Side-chain swaps in an antibody Fv against FeoA

An arginine, one helical turn from a phenylalanine, stood at the center of the site on the Bacillales iron transport protein FeoA. Beside this helix lay strands bearing leucine and isoleucine side chains.

Target sequence: MILTDIHAGQKARITNTNMMSELVQRRLLDFGIMEGTLIKIKRILPLGGPIAIEAEGQLIGIRRCDAKMMRVEIV

Starting Fv: VH: QVQLVQSGAEVKKPGASVKVSCKASGYDFRFGLMHWVRQAPGQGLEWMGYIHPVLRRTKYNEKFRGKATMTSDTSASTAYMELSSLRSDDTAVYYCARDEFAPYSLEYWGQGTTVTVSS VL: DIVMTQSPSTLSASVGDRVTITCKASQDIKDALAWYQQKPGKAPKLLISDADSLESGVPSRFSGSGSGTEFTLTISSLQPDDFATYFCQQYHSYPYTFGQGTKLEIK

The two are predicted to dock like this:
């Protein structure tokens, strides 16, 4: 499933980032986030705003267009 | 409200070092990257690099490798940048700026720390 | 390093004018471009990210456009608060680089 399939408060594991742009993959690594990282959906901002996730003790926002390219599994 | 408060202005002689601090409040310091950007008098902006405050992972602009050392203290919610072997052309305002992943951009900036290097 | 070239270096304009500032990248940076406003003695303020995404709280008279190597910042009707220096920044590749700035002055 993709990150946009997950609801606020749910936990997931990142399974694949290969379809994401090279820039986004690099930025995820800069934040210590990669395949296998556990994430929690904190909130989904309205009006097409980013999806706020918590990972590795961090809060980051991911644009909806990028989130569609991140594969995850519910844990 | 996110705030980045930097240490005060410094006047140094050539050959000295200086350590600039950047204290964060209004968010969990463990979120995001901390960037350092300099601006020489009447000049544009130069990106110096970043530190991930939790992982202590750093990325330096090669121009400043060996000149700048970036560190962090998560218990104090503070990032630091030390400049070594100061020269007169290190005279600048030094900013810290917080990087939030998306959208990428330096949204929150410290007020700047003026470092003056003169004989 | 990716060189960001802004034009013009200085622009004189009057309140109510439409102004355009250009930023050219030395190589393709896709949409990885931000615009900042800086007033004397102050830190830069983020206006636009991703070439055309207006930051929260920034007046709608500001807009950005472009992709690849050529980008513009447009102010549709200049206000007194808009007289400042404007910088573009690329974040496509390390090191991140800024344009040299465009000073927008009162005519």
């Amino acid at each position: 499933m993709i990150l946009t399939d997950i609801h606020a408060g749910q936990k997931a594991r990142i399974t694949n980032t290969n379809m994401m742009s090279e820039l986004v993959q690099r930025r995820l690594l800069d934040f210590g986030i990669m395949e296998g990282t556990l994430i929690k959906i904190k909130r989904i901002l309205p009006l097409g705003g980013p999806i706020a996730i918590e990972a590795e003790g961090q809060l980051i926002g991911i644009r909806r267009c990028d989130a569609k390219m991140m594969r995850v599994e519910i844990v | 409200q996110v705030q980045l408060v930097q240490s005060g202005a410094e006047v140094k002689k050539p050959g000295a070092s200086v350590k600039v601090s950047c204290k964060a409040s209004g968010y969990d310091f463990r979120f995001g990257l901390m960037h350092w950007v300099r601006q020489a008098p009447g000049q544009g902006l130069e990106w110096m690099g970043y530190i991930h405050p939790v992982l202590r992972r750093t990325k330096y602009n090669e121009k400043f490798r060996g000149k700048a050392t970036m560190t962090s203290d998560t218990s104090a919610s503070t990032a630091y940048m030390e400049l070594s072997s100061l020269r007169s052309d290190d005279t600048a305002v030094y900013y810290c700026a917080r990087d939030e992943f998306a959208p990428y951009s330096l949204e929150y900036w410290g007020q700047g720390t003026t470092v003056t290097v003169s004989s | 390093d990716i060189v960001m070239t802004q034009s013009p270096s200085t622009l004189s304009a009057s309140v109510g004018d439409r102004v355009t500032i250009t930023c050219k990248a030395s190589q393709d940076i896709k949409d990885a471009l931000a615009w900042y406003q800086q007033k004397p003695g102050k830190a830069p303020k983020l206006l636009i990210s991703d070439a055309d995404s207006l930051e929260s709280g920034v007046p709608s008279r500001f807009s950005g456009s472009g992709s690849g190597t050529e980008f513009t910042l447009t102010i549709s009707s200049l206000q007194p608060d808009d007289f400042a220096t404007y910088f573009c920044q690329q974040y496509h590749s390390y090191p991140y680089t800024f344009g040299q700035g465009t000073k927008l002055e009162i005519k």

All structures were predicted, and every effect on binding was calculated from those models rather than measured. Binder residues carry H: (heavy) or L: (light), target residues have no prefix, and numbering is sequential along each chain. Each variant was built on the baseline, the best design up to that point, and compared with it.

1. H:Y50T + H:F101W was strongly disfavored by the calculation. In the baseline, H:Tyr50 hydrogen-bonded to Asp30, while H:Phe101 of CDR-H3 nestled among Arg27, Leu28, Phe31, Ile60 and Ile62. The variant could not be placed reliably. Threonine may have been too short or tryptophan too bulky, but the two effects were not separated.

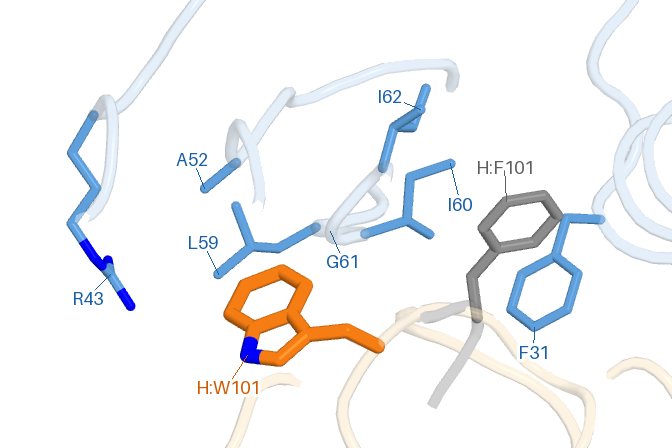
H:F101W laid onto the baseline pose near Phe31, Ile60 and Ile62, with the old side chain gray, the new one orange and target residues blue. Here and below, any dashes link polar atoms that lie close in one sampled model; the text counts only contacts that most of the models share.

2. L:H92Y left predicted affinity about the same and was not kept. The backbone of L:His92 in CDR-L3 had hydrogen-bonded to Arg26, whereas tyrosine only grazed Leu23 and Arg26. Three heavy-chain hydrogen bonds also disappeared, perhaps offset by new packing against Leu23, Ala52 and Gln58.

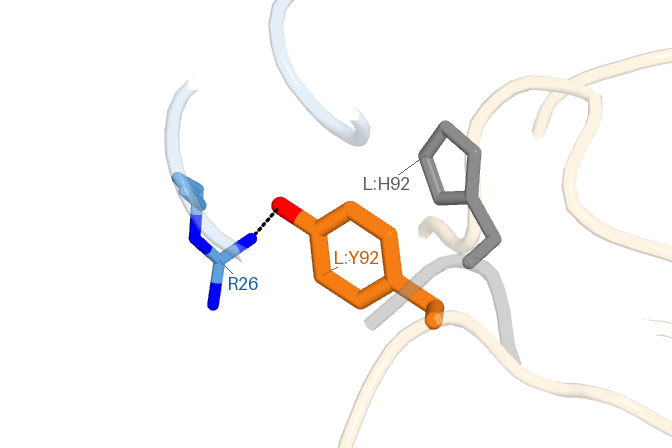
L:H92Y beside Arg26.

3. H:R57Y + H:F101P was predicted to bind far more weakly. H:Arg57 of CDR-H2 had donated a hydrogen bond to the Leu29 backbone, and H:Phe101 had filled the hydrophobic patch between helix and strand. No dependable complex emerged. Proline removes the aromatic ring and constrains the loop, although either swap could have been responsible.

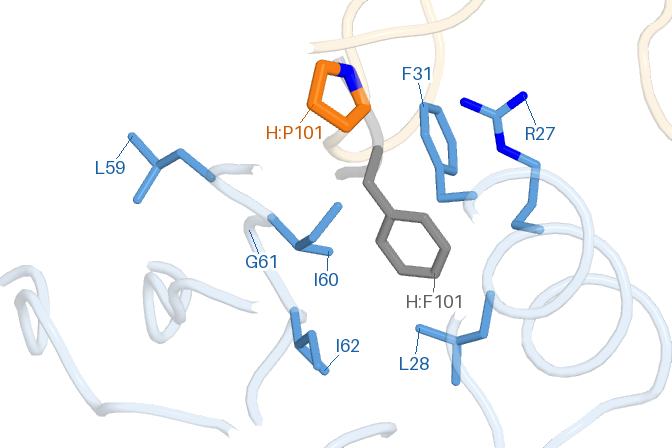
H:F101P among Arg27, Leu28, Phe31, Ile60 and Ile62.

4. H:L33G + H:D99P was computed to be highly unfavorable. H:Leu33 of CDR-H1 had rested on Phe31, and H:Asp99 of CDR-H3 had formed a salt bridge with Arg27. The variant's placement was uncertain. Besides removing a hydrophobic group and a charge, glycine and proline may have reshaped both loops.

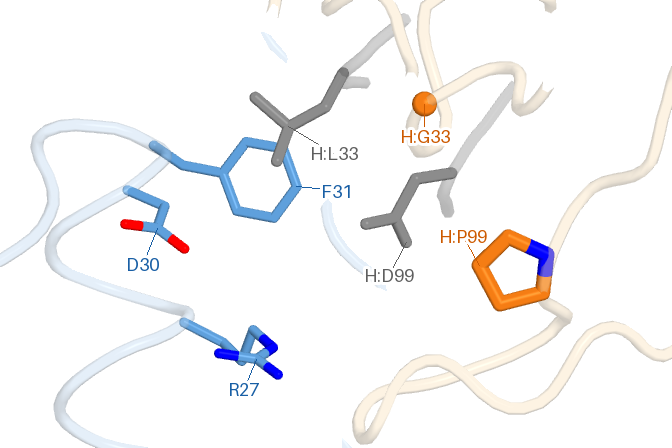
H:L33G + H:D99P with Arg27, Asp30 and Phe31.

5. L:Y94N was level with the baseline by the score and was set aside. L:Tyr94 of CDR-L3 had lain against Arg26 and hydrogen-bonded to Asp30, while the shorter asparagine made no lasting contact. H:Phe101 also traded Arg27 and Leu28 for Pro50. The tyrosine appeared dispensable when its replacement was small and uncharged.

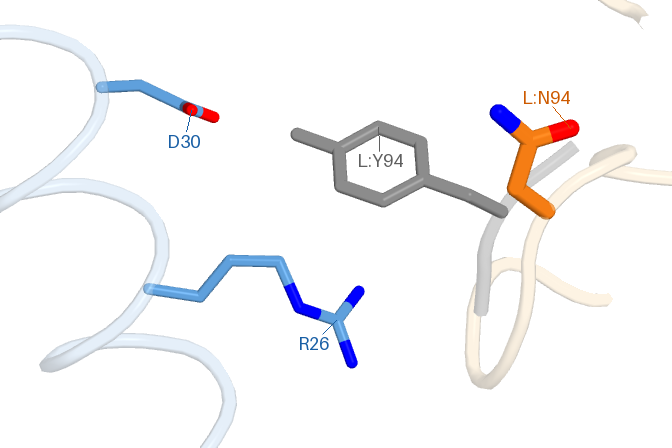
L:Y94N beside Arg26 and Asp30.

6. H:Y104D + L:Y94R was expected to reduce affinity greatly. The two tyrosines had leaned on neighboring arginines, H:Tyr104 on Arg27 and L:Tyr94 on Arg26. With both rings exchanged for charges, the model gave no trustworthy arrangement. Repulsion between L:Arg94 and Arg26 was one possible contributor.

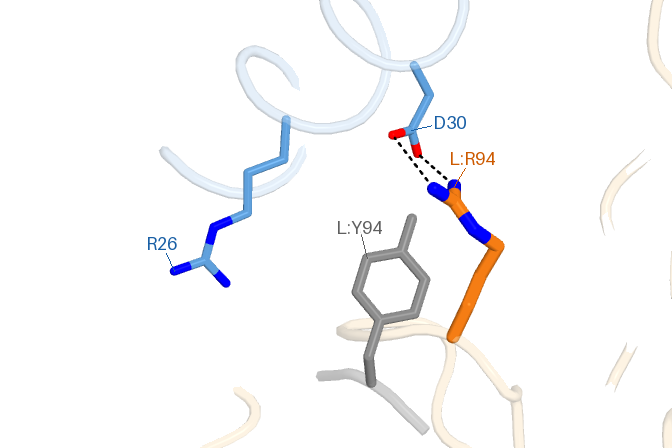
L:Y94R near Arg26 and Asp30.

7. H:L55S made little difference to the calculation, and the baseline stood. H:Leu55 in CDR-H2 had only brushed Phe31 and Gly32, so serine, which made no persistent contact, probably had little to lose. A backbone hydrogen bond between H:Ala102 and Gly61 vanished without evident cost.

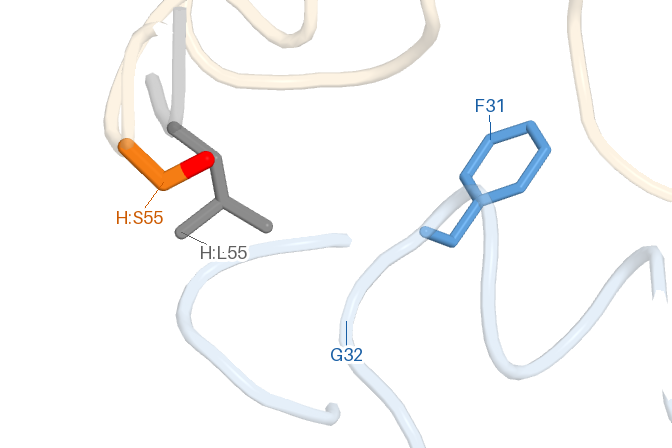
H:L55S near Phe31 and Gly32.

8. H:F31L was computed to be neutral and was not carried forward. Leucine at this CDR-H1 position met Leu59 just as phenylalanine had, suggesting that the contact did not require a ring. H:Tyr104 picked up Val24, Arg63 and a hydrogen bond to Asp66, with no net benefit.

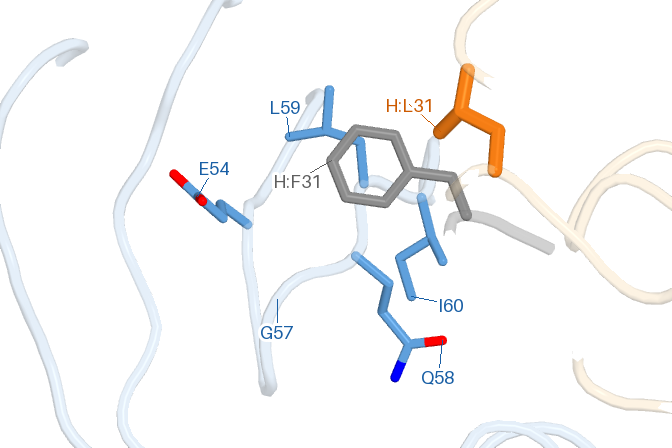
H:F31L with Gln58, Leu59 and Ile60.

9. H:F31M was predicted to bind about as tightly as the baseline, which was retained. Methionine also lay against Leu59, and no other contacts changed. This spot seemed to accept hydrophobic side chains of several shapes.

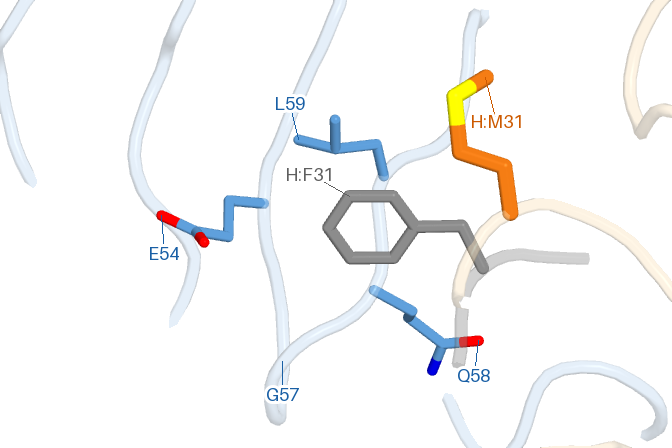
H:F31M with Glu54, Gln58 and Leu59.

10. L:Y94D was inferior by the score. The swap removed the ring beside Arg26 and the hydroxyl bonded to Asp30, and no reliable pose was found. Since the similarly sized asparagine had been tolerated, a negative charge near Asp30 was the likely problem.

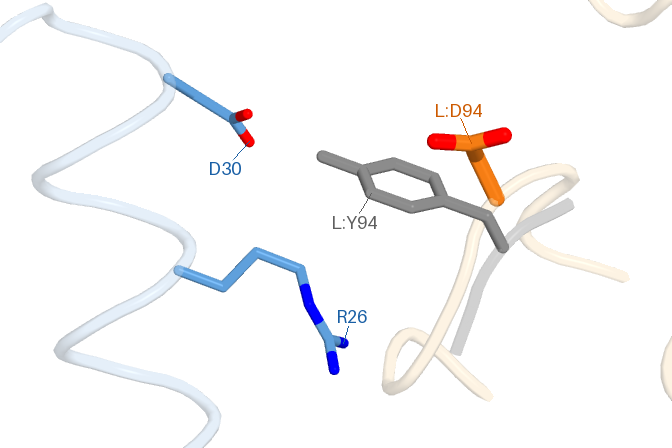
L:Y94D beside Arg26 and Asp30.

11. H:H52N was favored by the calculation and became the baseline. H:His52 in CDR-H2 had touched Phe31 and Gln58 and hydrogen-bonded to the latter. Asparagine kept a bond to Gln58 and added one to the Asp30 backbone, as suits an amide that can both donate and accept. Its smaller size may also have helped H:Val54 and H:Leu55 settle against Gln58. H:Phe101 lost its backbone bond to Arg27.

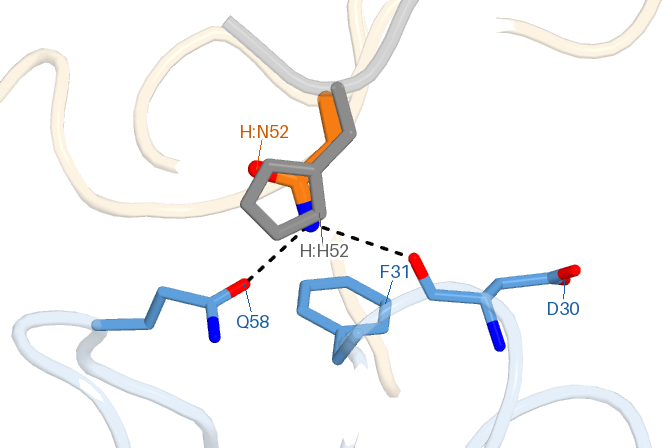
H:H52N with Asp30, Phe31 and Gln58.

12. H:P103G was expected to enhance affinity and was carried forward. The CDR-H3 proline had made no stable contact, whereas the glycine backbone hydrogen-bonded to Arg27. H:Phe101 shifted its packing from Val24 and Arg27 to Pro50 and Ala52, and formed a backbone-to-backbone bond with Gly61. Glycine's flexibility plausibly let the loop align with the target strand.

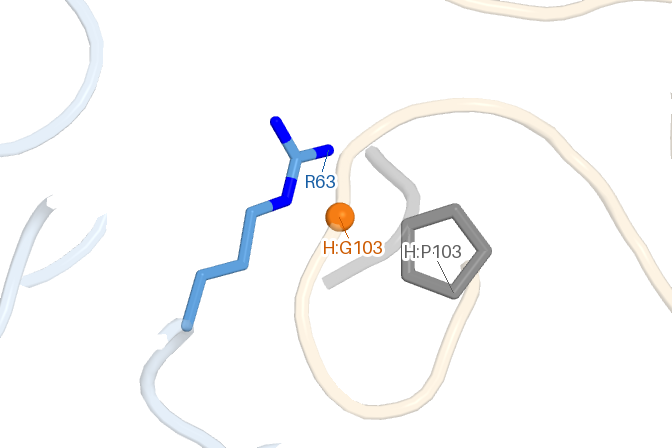
H:P103G near Arg63.

13. H:V54H + L:Y96D was far inferior by the score. H:Val54 had rested on Gln58; histidine kept that contact, reached Gly57 and bonded to the Glu56 backbone. In CDR-L3, aspartate lost the hydrogen bond from L:Tyr96 to Arg26. H:Phe101 moved toward the helix, and H:Arg30 gave up both its Glu54 salt bridge and its hold on Leu59. These losses apparently outweighed the gains, though neither swap could be blamed alone.

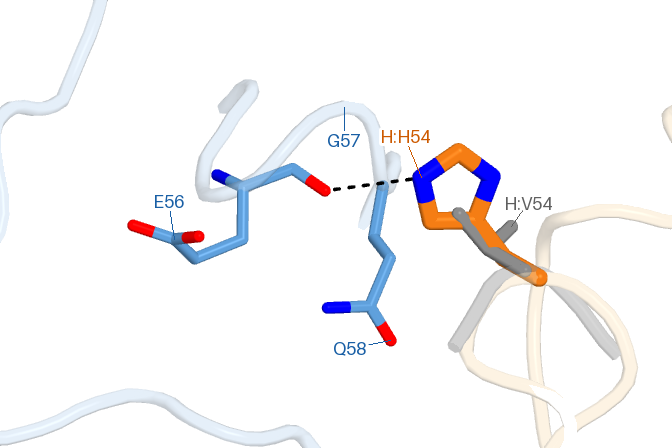
H:V54H with Glu56, Gly57 and Gln58.

14. H:F31W + H:A102D was predicted to bind more tightly, and both swaps entered the baseline. Tryptophan only skimmed Leu59, where phenylalanine had packed. In CDR-H3, aspartate kept alanine's contacts with Pro50 and Gly61 and its backbone bond to Arg63, while packing against Arg63 in place of Ile62. An acid near that arginine could have helped, but no salt bridge appeared there, and the one from H:Asp99 to Arg27 was lost. The contacts did not clearly explain the gain.

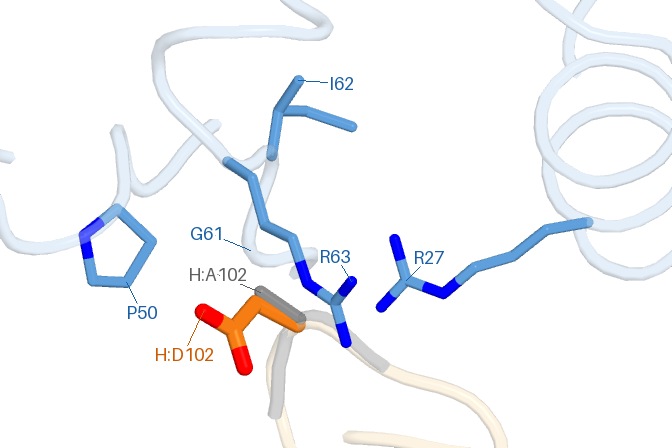
H:A102D among Pro50, Gly61, Ile62 and Arg63.

15. L:Y96A was computed to be unfavorable. Alanine could not replace the tyrosine's hydrogen bond to Arg26, and H:Asp102 slipped off Pro50. Renewed bonds from H:Asp99 and H:Glu100 to Arg27 did not compensate. This single swap suggested that the reach and hydroxyl of L:Tyr96 mattered.

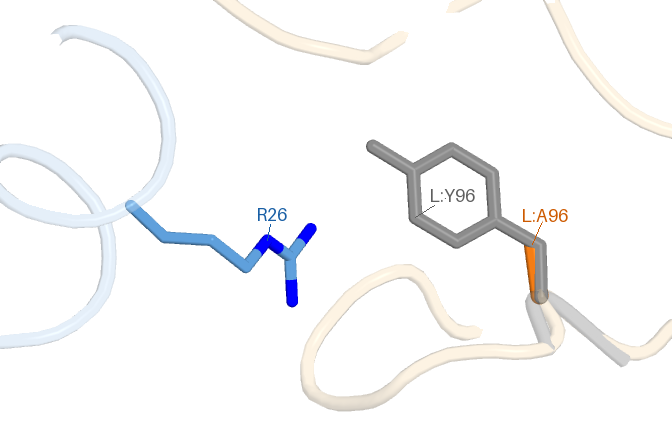
L:Y96A beside Arg26.

16. L:Y94R, this time alone, was predicted to bind more weakly. Tyrosine had packed against Arg26 and Asp30 and bonded to the latter, while arginine put a positive charge close to Arg26. Contacts elsewhere were reshuffled around Arg27 and Leu59. Together with the asparagine and aspartate variants, this implied that a position flanked by opposite charges was best left uncharged.

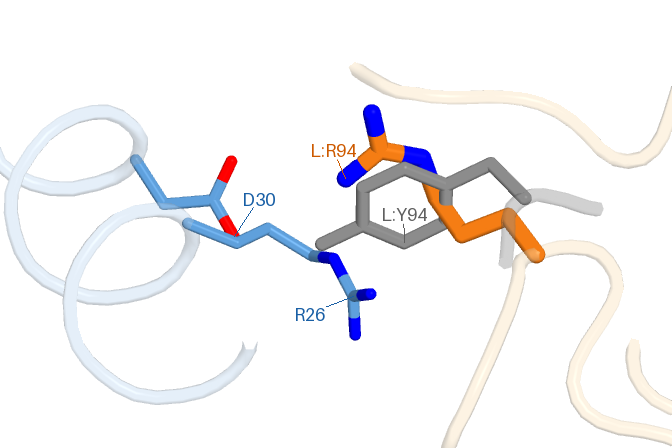
L:Y94R with Arg26 and Asp30.

17. H:Y50N + L:Y91F was heavily disfavored by the calculation. Asparagine lost the hold that H:Tyr50 had on Asp30. L:Tyr91 had packed against Leu23 and bonded through its backbone to Arg26, but phenylalanine scarcely reached either. CDR-H3 also lost its backbone bonds to Gly61 and Arg63, suggesting a wider disturbance that could not be assigned to one swap.

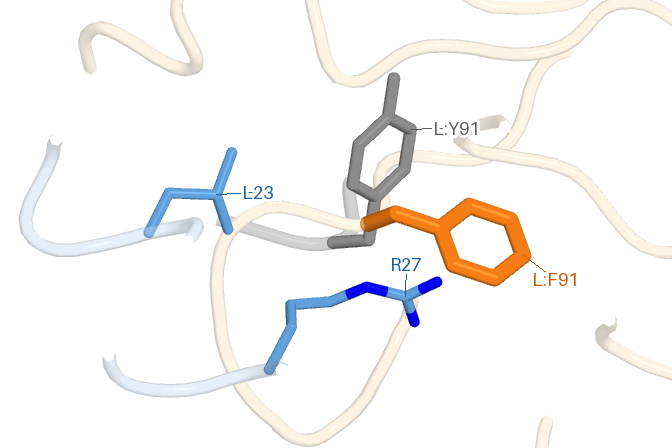
L:Y91F near Leu23 and Arg27.

18. H:V54H + H:D102W was expected to reduce affinity sharply. Histidine again bonded to the Glu56 backbone and stayed on Gln58, but dropped valine's contact with Gly57. Tryptophan kept Pro50 and Gly61 while losing Arg63, and H:Asp28 and H:Arg30 lost contacts with the target strands. Both variants containing H:His54 broke the bonds from H:Arg30 to Glu54 and Leu59, which cast suspicion on the histidine without isolating it.

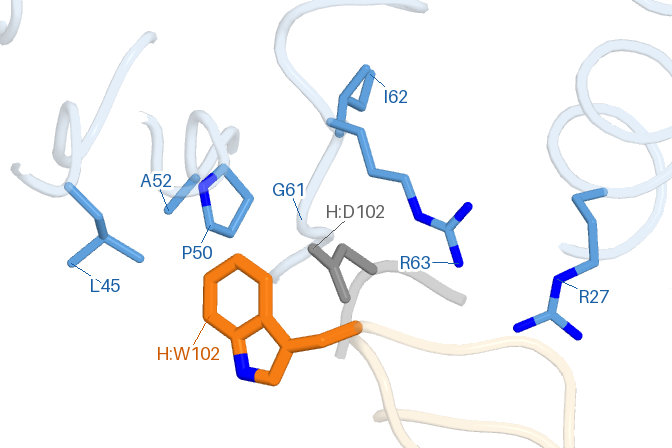
H:D102W among Pro50, Gly61, Ile62 and Arg63.

The best design overall was variant 14, carrying H:F31W + H:H52N + H:A102D + H:P103G. It was far superior to the start by the score, and its interface was predicted with confidence.

Final Fv: VH: QVQLVQSGAEVKKPGASVKVSCKASGYDFRWGLMHWVRQAPGQGLEWMGYINPVLRRTKYNEKFRGKATMTSDTSASTAYMELSSLRSDDTAVYYCARDEFDGYSLEYWGQGTTVTVSS VL: DIVMTQSPSTLSASVGDRVTITCKASQDIKDALAWYQQKPGKAPKLLISDADSLESGVPSRFSGSGSGTEFTLTISSLQPDDFATYFCQQYHSYPYTFGQGTKLEIK

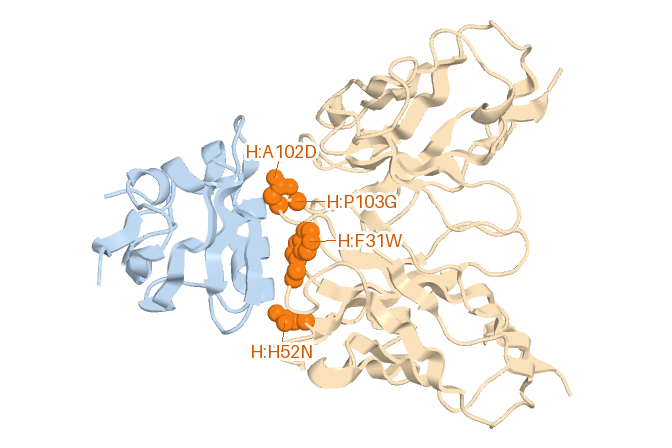
The final complex, with FeoA pale blue, the Fv pale orange and the side chains that differ from the start as orange spheres.

The predictions favored a binder that held both the helix and the strands of FeoA. On the helix, tyrosines supplied rings for packing and hydroxyls for hydrogen bonds: H:Tyr50 at Asp30, L:Tyr96 at Arg26, L:Tyr91 at Leu23 and H:Tyr104 at Leu23 and Arg27. Hydrophobic H:Leu33 covered Phe31. On the strands, H:Phe101 lay across Pro50, Ala52, Ile60 and Gly61, while basic H:Arg30 paired with Glu54. Single swaps supported a small amide at H:52 and a flexible glycine at H:103; tryptophan at H:31 and aspartate at H:102 were favored as a pair. H:31 accepted several hydrophobic residues, and H:55 and L:92 each tolerated the one swap tried.

The calculation argued against either charge at L:94 and against trimming L:Tyr96. Paired swaps that replaced H:Tyr50 or H:Phe101, put proline into CDR-H3 or placed histidine at H:54 were all strongly disfavored, although each swap's share remained unresolved.